# Side-chain swaps in a minibinder against a Halobacteriales DUF7344 protein

The binder covers a largely helical surface of a DUF7344 domain-containing protein from Halobacteriales, where aromatic and aliphatic side chains lie among polar and charged ones. The binder has 65 residues and meets this surface with two helices.

Target sequence: MESMILRSRGSRVTDGQTTDARATDSEFSGSESRGEALAGLLSDPHCRYLLAYLRENANPVSVTEAVQYVVAEVTDTTPEDAPEDVQRRVRTWFHHGQLPALDDHGVIEFDPESGTVTLVTDPEGNR

Starting binder sequence: SSEKERRLRRLLADYNRFSFEMSERLKEAKRKGGEGADEEIRKIKKEFYKISEEFIKKFEEILAQ

Predicted structure:
């Protein structure tokens, strides 16, 4: 069954600059590229640091606190020195983009009302 | 709206492809190792995060429209 999920079409991950337009209507291929979407999510250092934080802390974890850690890591600062404007943008990015996507793939459970996340299935370290 | 959501999803898809490409560059630098690998890895990470910020800023702009 899982092999059908990997039957993605379109430009494989080998061509992030695909120049062909053979996609049917330029919709992002959510169902056809689910495996590619997950691989991309897991390549994002913001997501990788988030997952590391979830492994090391009691869940559910506050998105605000996780973002502070994530921004500290990507900016090479301490959490106390993590830039506030970057934290705001990453929180927005997580809230509206990456966290819903990780939730859709079953990696986390994201509660946007409470602003919390729980690790459900860690694709790299979980069995 | 529906169009805003499609633009946001496309931006996410473009970013995730970019992230995969940069992740592959990092893996290669780590695989080679050797003298200078730490500096090369640091440079790749800086480029990755700088361009990531551009995507994230664009995401915020589209969301606010």

All structures and effects described here are computed, with designs judged at their predicted interface, and none is measured. Each step alters the reference, meaning the best design so far, and is compared with it. Swapped positions always belong to the binder, and the residues they contact belong to the target.

## S19A

Ser19, in the binder's first helix, rests against the target's Ser43 and Asp44. Replacing it with alanine is predicted to be helpful, and the variant becomes the reference. The binder shifts, and Ala19 touches only Ser43. A small side chain with no hydroxyl to bury probably suits this close approach.

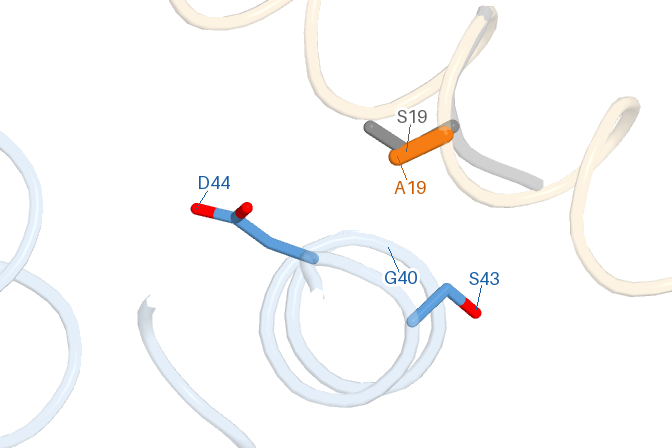
S19A near target Gly40, Ser43 and Asp44, with the old binder laid onto the new pose; in close-ups the old side chain is gray, the new one orange and target residues blue. Each close-up shows one of several predicted models, with close polar atoms joined by dashes; the text follows the consensus of the predictions, so the two can differ.

## Y15F

Tyr15, in the first helix, hydrogen-bonds to the target's Asp44 and packs against Asp44 and Trp93. The swap to phenylalanine is computed to be strongly unfavorable and is dropped. The ring keeps both neighbors, but the hydrogen bond disappears and the pose moves, breaking the salt bridge from binder Glu53 to target Arg89. The hydroxyl appears to anchor this helix.

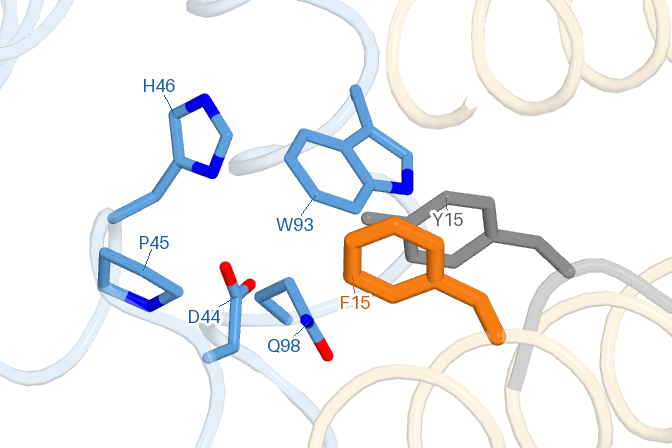
Y15F with target Asp44, Pro45, His46, Trp93 and Gln98.

## Y15E and L63I

Tyr15, the partner of Asp44 and Trp93, becomes glutamate, while Leu63, which meets the target's His96 from the end of the second helix, becomes isoleucine. Together they are predicted to be very harmful, so the reference stands. Glu15 still touches Trp93 but brings a negative charge close to Asp44, and Ile63 contacts Thr92 and His96. Repulsion is a plausible cause, although neither swap is isolated.

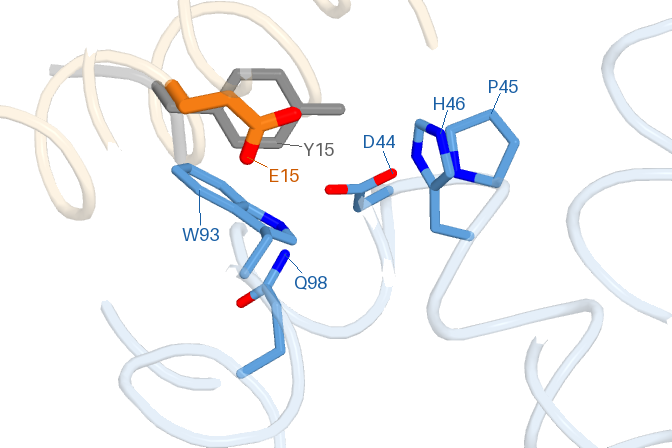
Y15E with target Asp44, Pro45, His46, Trp93 and Gln98.

## F48Y

Phe48, in the second helix, lies against the target's Pro45. Tyrosine here is computed to be highly unfavorable and is not kept. It retains Pro45, packs against His46 and hydrogen-bonds to Asp44 and His46, while the pose shifts. The new bonds may not repay the cost of accommodating a longer, more polar side chain.

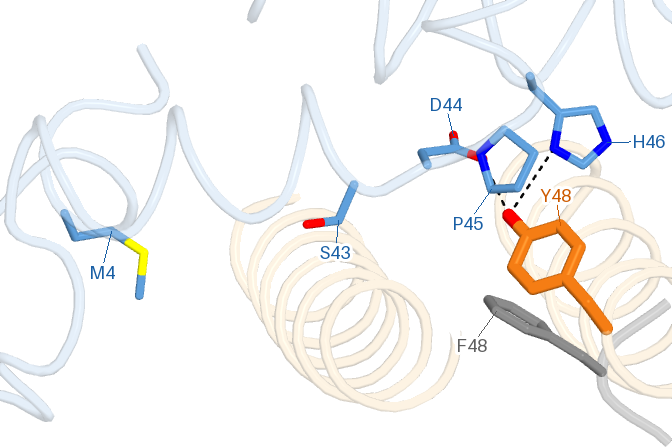
F48Y with target Met4, Ser43, Asp44, Pro45 and His46.

## F48V

The same phenylalanine over Pro45 is next replaced by valine. This swap is predicted to be harmless, with no clear gain, and the reference keeps Phe48. Val48 still reaches Pro45, and the repositioned binder trades some contacts for others with the target's Met4 and Leu6. A smaller nonpolar group seems sufficient here.

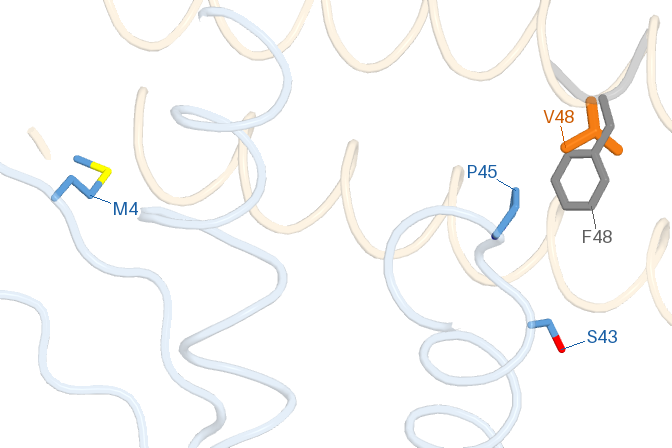
F48V with target Met4, Ser43 and Pro45.

## E53W

Glu53, in the second helix, forms a salt bridge with the target's Arg89. Tryptophan in its place is computed to be favorable and joins Ala19 in the reference. Trp53 packs against Val86 and Arg89, and in the adjusted pose the binder's Glu60 pairs with Arg89. The broad indole likely covers nonpolar surface that glutamate cannot, while the arginine still has an acidic partner.

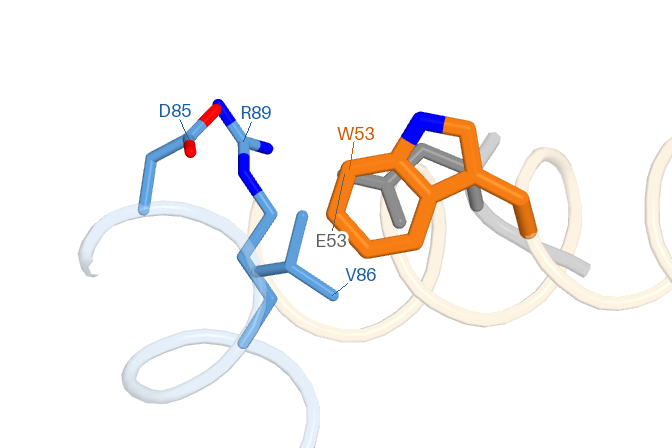
E53W with target Asp85, Val86 and Arg89.

## S23H and E35A

Ser23, in the first helix, only grazes the target's Ser43, and Glu35, in the binder's loop, has no lasting target contact. They become histidine and alanine, respectively. The pair is predicted to be helpful, and both swaps enter the reference. His23 packs against Ser43 and Arg48 and hydrogen-bonds to Arg48, whereas Ala35 stays off the interface. Binder Arg9 also gains a hydrogen bond to the backbone of target Arg7. The histidine's longer reach is the likelier explanation, but it is not tested alone.

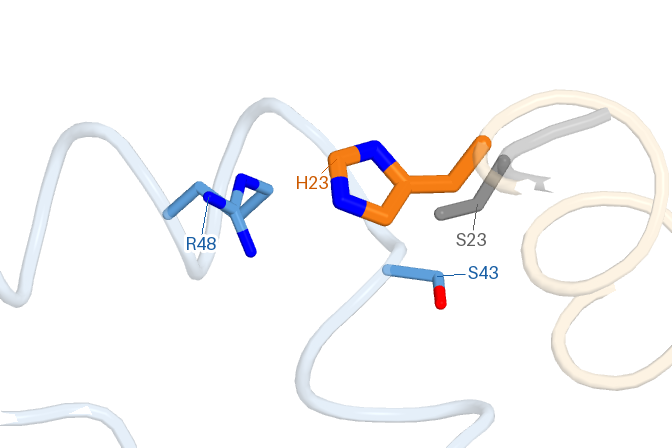
S23H with target Ser43 and Arg48.

## F48Y with Trp53, His23 and Ala35

Phe48 still sits on Pro45 in the updated reference and is again changed to tyrosine. The result is computed to be strongly unfavorable, and phenylalanine stays. This time Tyr48 touches Pro45 without forming hydrogen bonds to the target, and the shifted binder loses the contact from its Ile56 to His46. In both backgrounds, the added hydroxyl seems to disturb the fit.

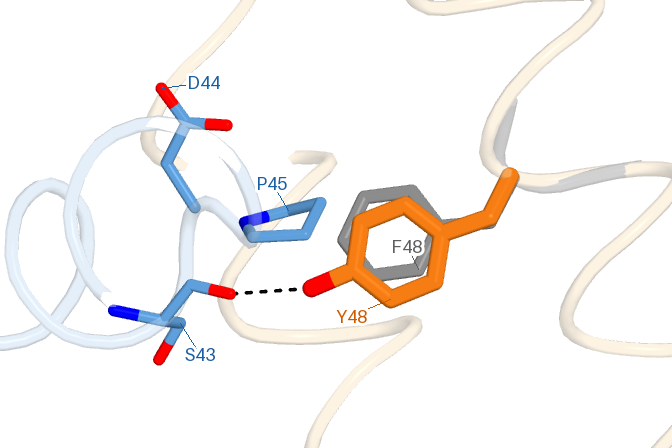
F48Y with target Ser43, Asp44 and Pro45, the old binder laid onto the new pose.

## Y49L

The binder's Tyr49, in the second helix, packs against Pro45 and Val74 and hydrogen-bonds to the target's own Tyr49. Leucine is predicted to be harmless but offers no advantage, leaving the reference unchanged. Leu49 keeps the packing and gives up the hydrogen bond, which suggests that nonpolar contact is this position's main contribution.

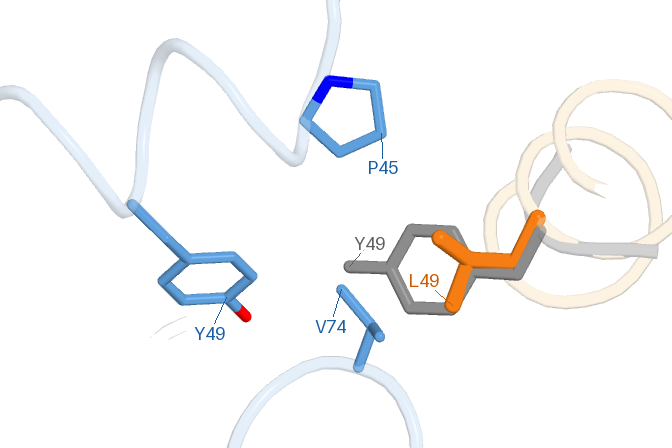
Binder Y49L with target Pro45, Tyr49 and Val74.

## E5Q and K57Y

Glu5, early in the first helix, touches the target's Leu6, and Lys57, in the second, lies along Arg89. Changing them to glutamine and tyrosine is computed to be unfavorable, and neither is retained. Gln5 makes no stable contact, while Tyr57 stays against Arg89. The binder moves, and its Arg9, Leu12 and Phe59 lose their hold on the target's Leu6–Arg7 segment. That loosening may matter, but it cannot be assigned to either swap.

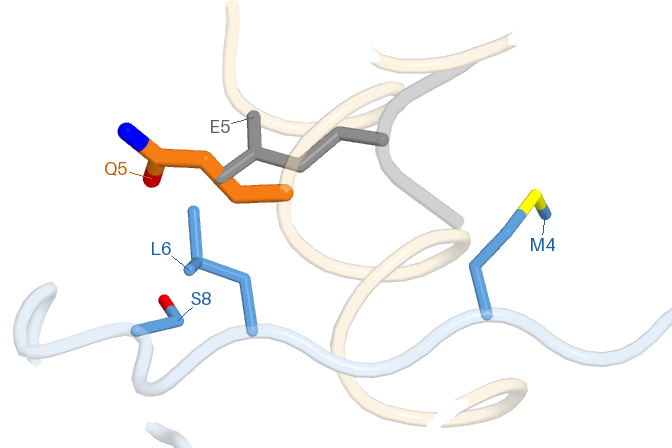
E5Q with target Met4, Leu6 and Ser8.

## L63Y

Leu63 now contacts the target's Met4 and His96. A tyrosine here is predicted to be harmless, scarcely changing the outcome, so leucine remains. Tyr63 packs against Thr92 and His96 and hydrogen-bonds to His96, while the shifted pose loses contacts with Met4, Leu6 and Arg7. The gains and losses may roughly cancel.

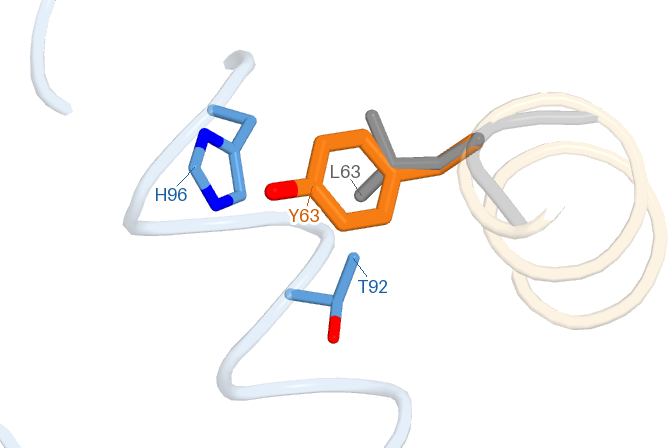
L63Y with target Thr92 and His96, the old binder laid onto the new pose.

## N16L and K57Y

Asn16, in the first helix, packs against the target's Gly40 and Leu41 and hydrogen-bonds to Gln98. It becomes leucine, and Lys57, beside Arg89, becomes tyrosine. The combination is predicted to be harmful and is set aside. Leu16 adds Ala37 to its neighbors but cannot bond to Gln98, and Tyr57 only brushes Arg89 in the altered pose. The lost hydrogen bond could be responsible, as could K57Y, which this step shares with the earlier unfavorable pair.

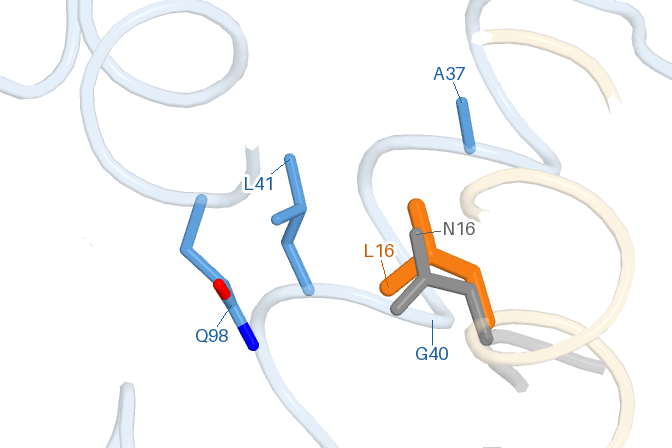
N16L with target Ala37, Gly40, Leu41 and Gln98.

## I56V

Ile56, in the second helix, sits among the target's His46, Arg89 and Trp93. Shortening it to valine is computed to be highly unfavorable, and the swap is dropped. Val56 keeps Arg89 and Trp93 and picks up Val90, but no longer reaches His46. Removing one carbon probably leaves this central site underfilled.

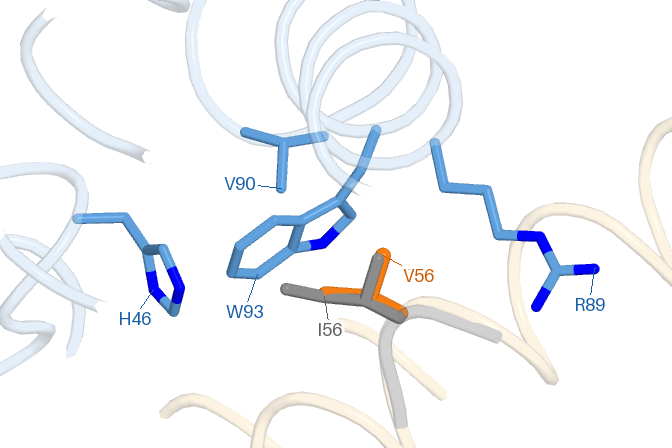
I56V with target His46, Arg89, Val90 and Trp93.

## H23Q and W53V

His23, which contacts Ser43 and bonds to Arg48, becomes glutamine, and Trp53, which covers Val86 and Arg89, becomes valine. This step is predicted to be very harmful, and both rings stay in the reference. Gln23 touches only Ser43, Val53 has no persistent partner, and the shift brings binder Lys57 near the like charge of Arg89. Lost coverage at both sites is the likely cause, in unknown proportions.

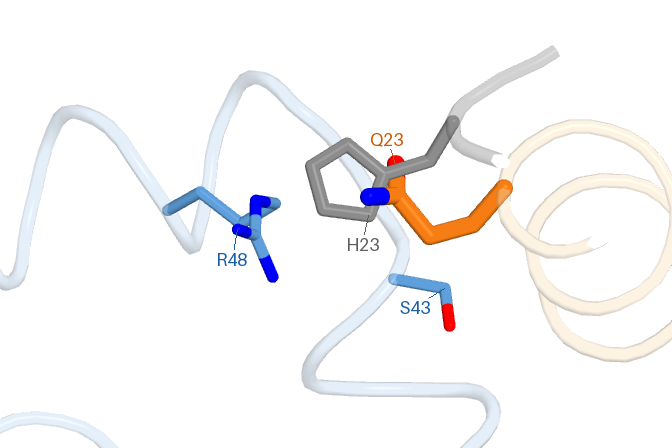
H23Q with target Ser43 and Arg48.

## A19L

Ala19, lying against the target's Ser43, is enlarged to leucine. The swap is computed to be severely unfavorable and is discarded. The variant has no reliably predicted placement on the target, so its contacts cannot be read. Together with S19A, this suggests that there is little room where the first helix crosses Ser43.

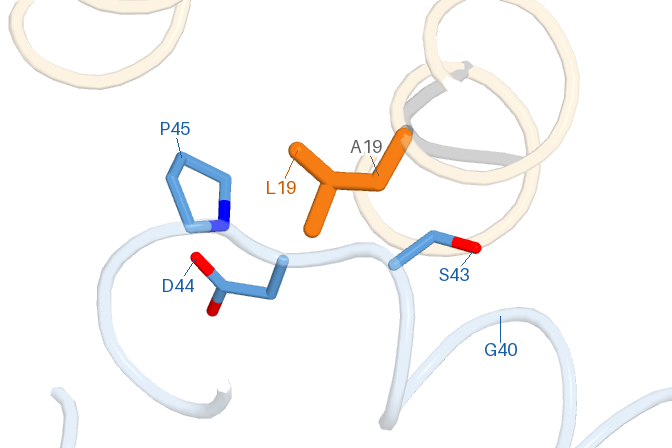
A19L with target Gly40, Ser43, Asp44 and Pro45, the variant laid onto the earlier design's pose.

## E28A and I56M

Glu28, a first-helix residue with no regular target contact, becomes alanine, and Ile56, among His46, Arg89 and Trp93, becomes methionine. The pair is predicted to be harmless, about level with the reference, and is not adopted. Ala28 remains away from the target, while Met56 keeps isoleucine's partners and adds Val90. Unlike valine, methionine reaches His46, consistent with a need for sufficient nonpolar length.

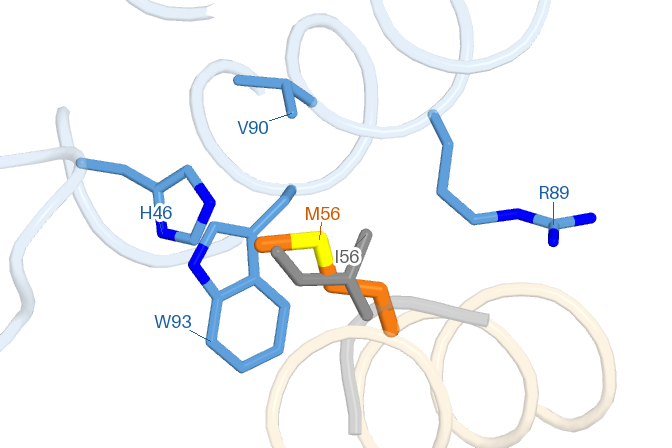
I56M with target His46, Arg89, Val90 and Trp93.

## L12D

Leu12, in the first helix, packs against the target's Leu6, Trp93 and Gly97. Aspartate is computed to be unfavorable here, so leucine is retained. Asp12 hydrogen-bonds to Trp93 and touches Gly97, but loses the packing against Leu6 and Trp93 as the pose changes. The new bond probably cannot offset placing a charge on this nonpolar patch.

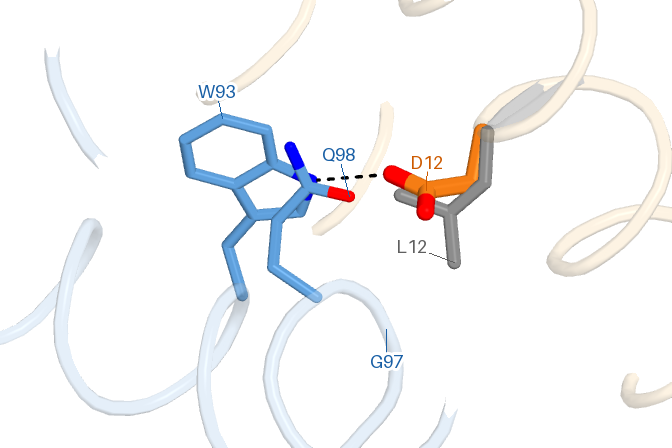
L12D with target Trp93, Gly97 and Gln98, the old binder laid onto the new pose.

## Y15R and F20L

Tyr15, bonded to Asp44 and resting on Trp93, becomes arginine, and Phe20, which touches the target's Ala39 from the same helix, becomes leucine. These swaps are predicted to be very harmful together and are not carried forward. Arg15 forms a salt bridge with Asp44 and touches Trp93, and Leu20 keeps Ala39. However, binder His23 loses Arg48 and Ile56 loses His46. Charge pairing may be a poor substitute for tyrosine's ring and hydroxyl, though F20L could contribute.

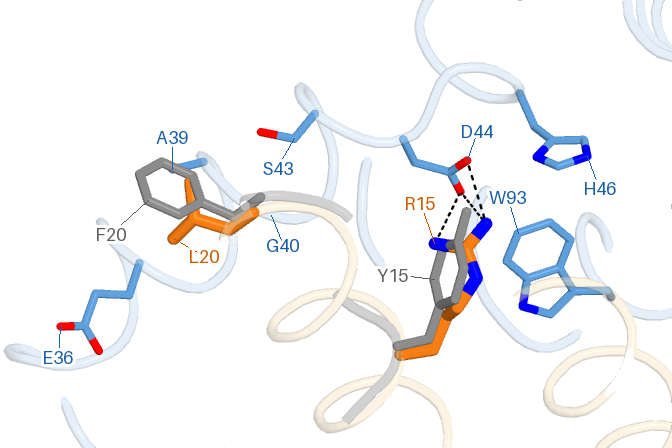
Y15R and F20L with target Glu36, Ala39, Gly40, Ser43, Asp44, His46 and Trp93.

## L8W

Leu8, in the first helix, lies against the target's Leu6. Tryptophan at this position is computed to be strongly unfavorable, and the reference is unchanged. Trp8 meets His96 instead, and in the shifted pose binder Leu12 loses Leu6 and Trp93. The bulky ring likely displaces this end of the helix.

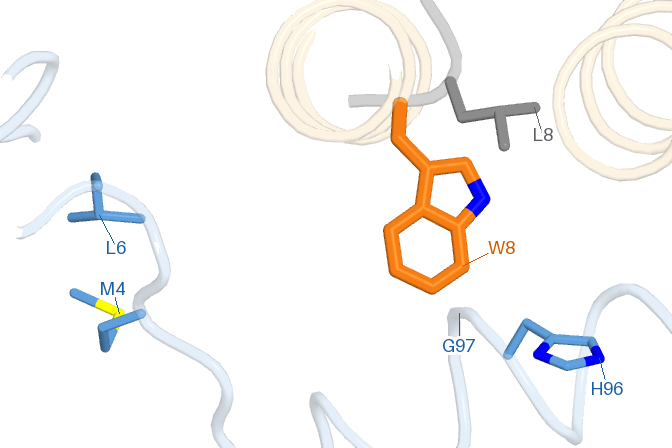
L8W with target Met4, Leu6, His96 and Gly97.

## The final design

The best design carries S19A, S23H, E35A and E53W. Its interface is confidently modelled and is predicted to be far better than that of the starting binder.

Final binder sequence: SSEKERRLRRLLADYNRFAFEMHERLKEAKRKGGAGADEEIRKIKKEFYKISWEFIKKFEEILAQ

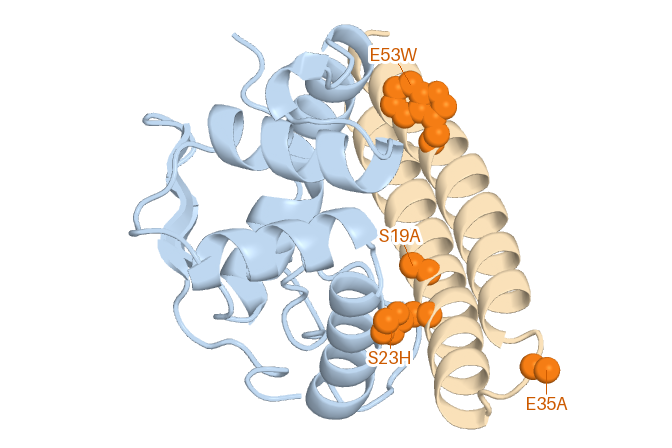
The whole final complex, with the target pale blue, the binder pale orange and side chains that differ from the start as orange spheres.

## What the target asks of a binder

The predictions favor a core built around the target's Trp93 and its Ser43–His46 stretch. From the binder's first helix, they favor nonpolar Leu12 against Trp93, Tyr15 offering a ring to Trp93 and a hydroxyl to Asp44, and a small alanine at 19 over Ser43. Histidine at 23, reaching Arg48, is supported only by paired swaps. From the second helix, they favor a nonpolar residue at 48 on Pro45, tryptophan at 53 over Val86 and Arg89, and isoleucine or perhaps methionine at 56, long enough to reach His46. Binder Glu60 pairs with Arg88 and Arg89 but is never varied. Positions 49 and 63 accept either leucine or tyrosine.

The predictions disfavor added bulk at binder positions 8 and 19, tyrosine at 48, valine at 56, aspartate at 12 and removal of the Tyr15 hydroxyl. Charged residues at 15 and tyrosine at 57 are also suspect, though seen only in pairs. On this surface, a new hydrogen bond or salt bridge is not expected to help if it comes at the expense of close nonpolar packing.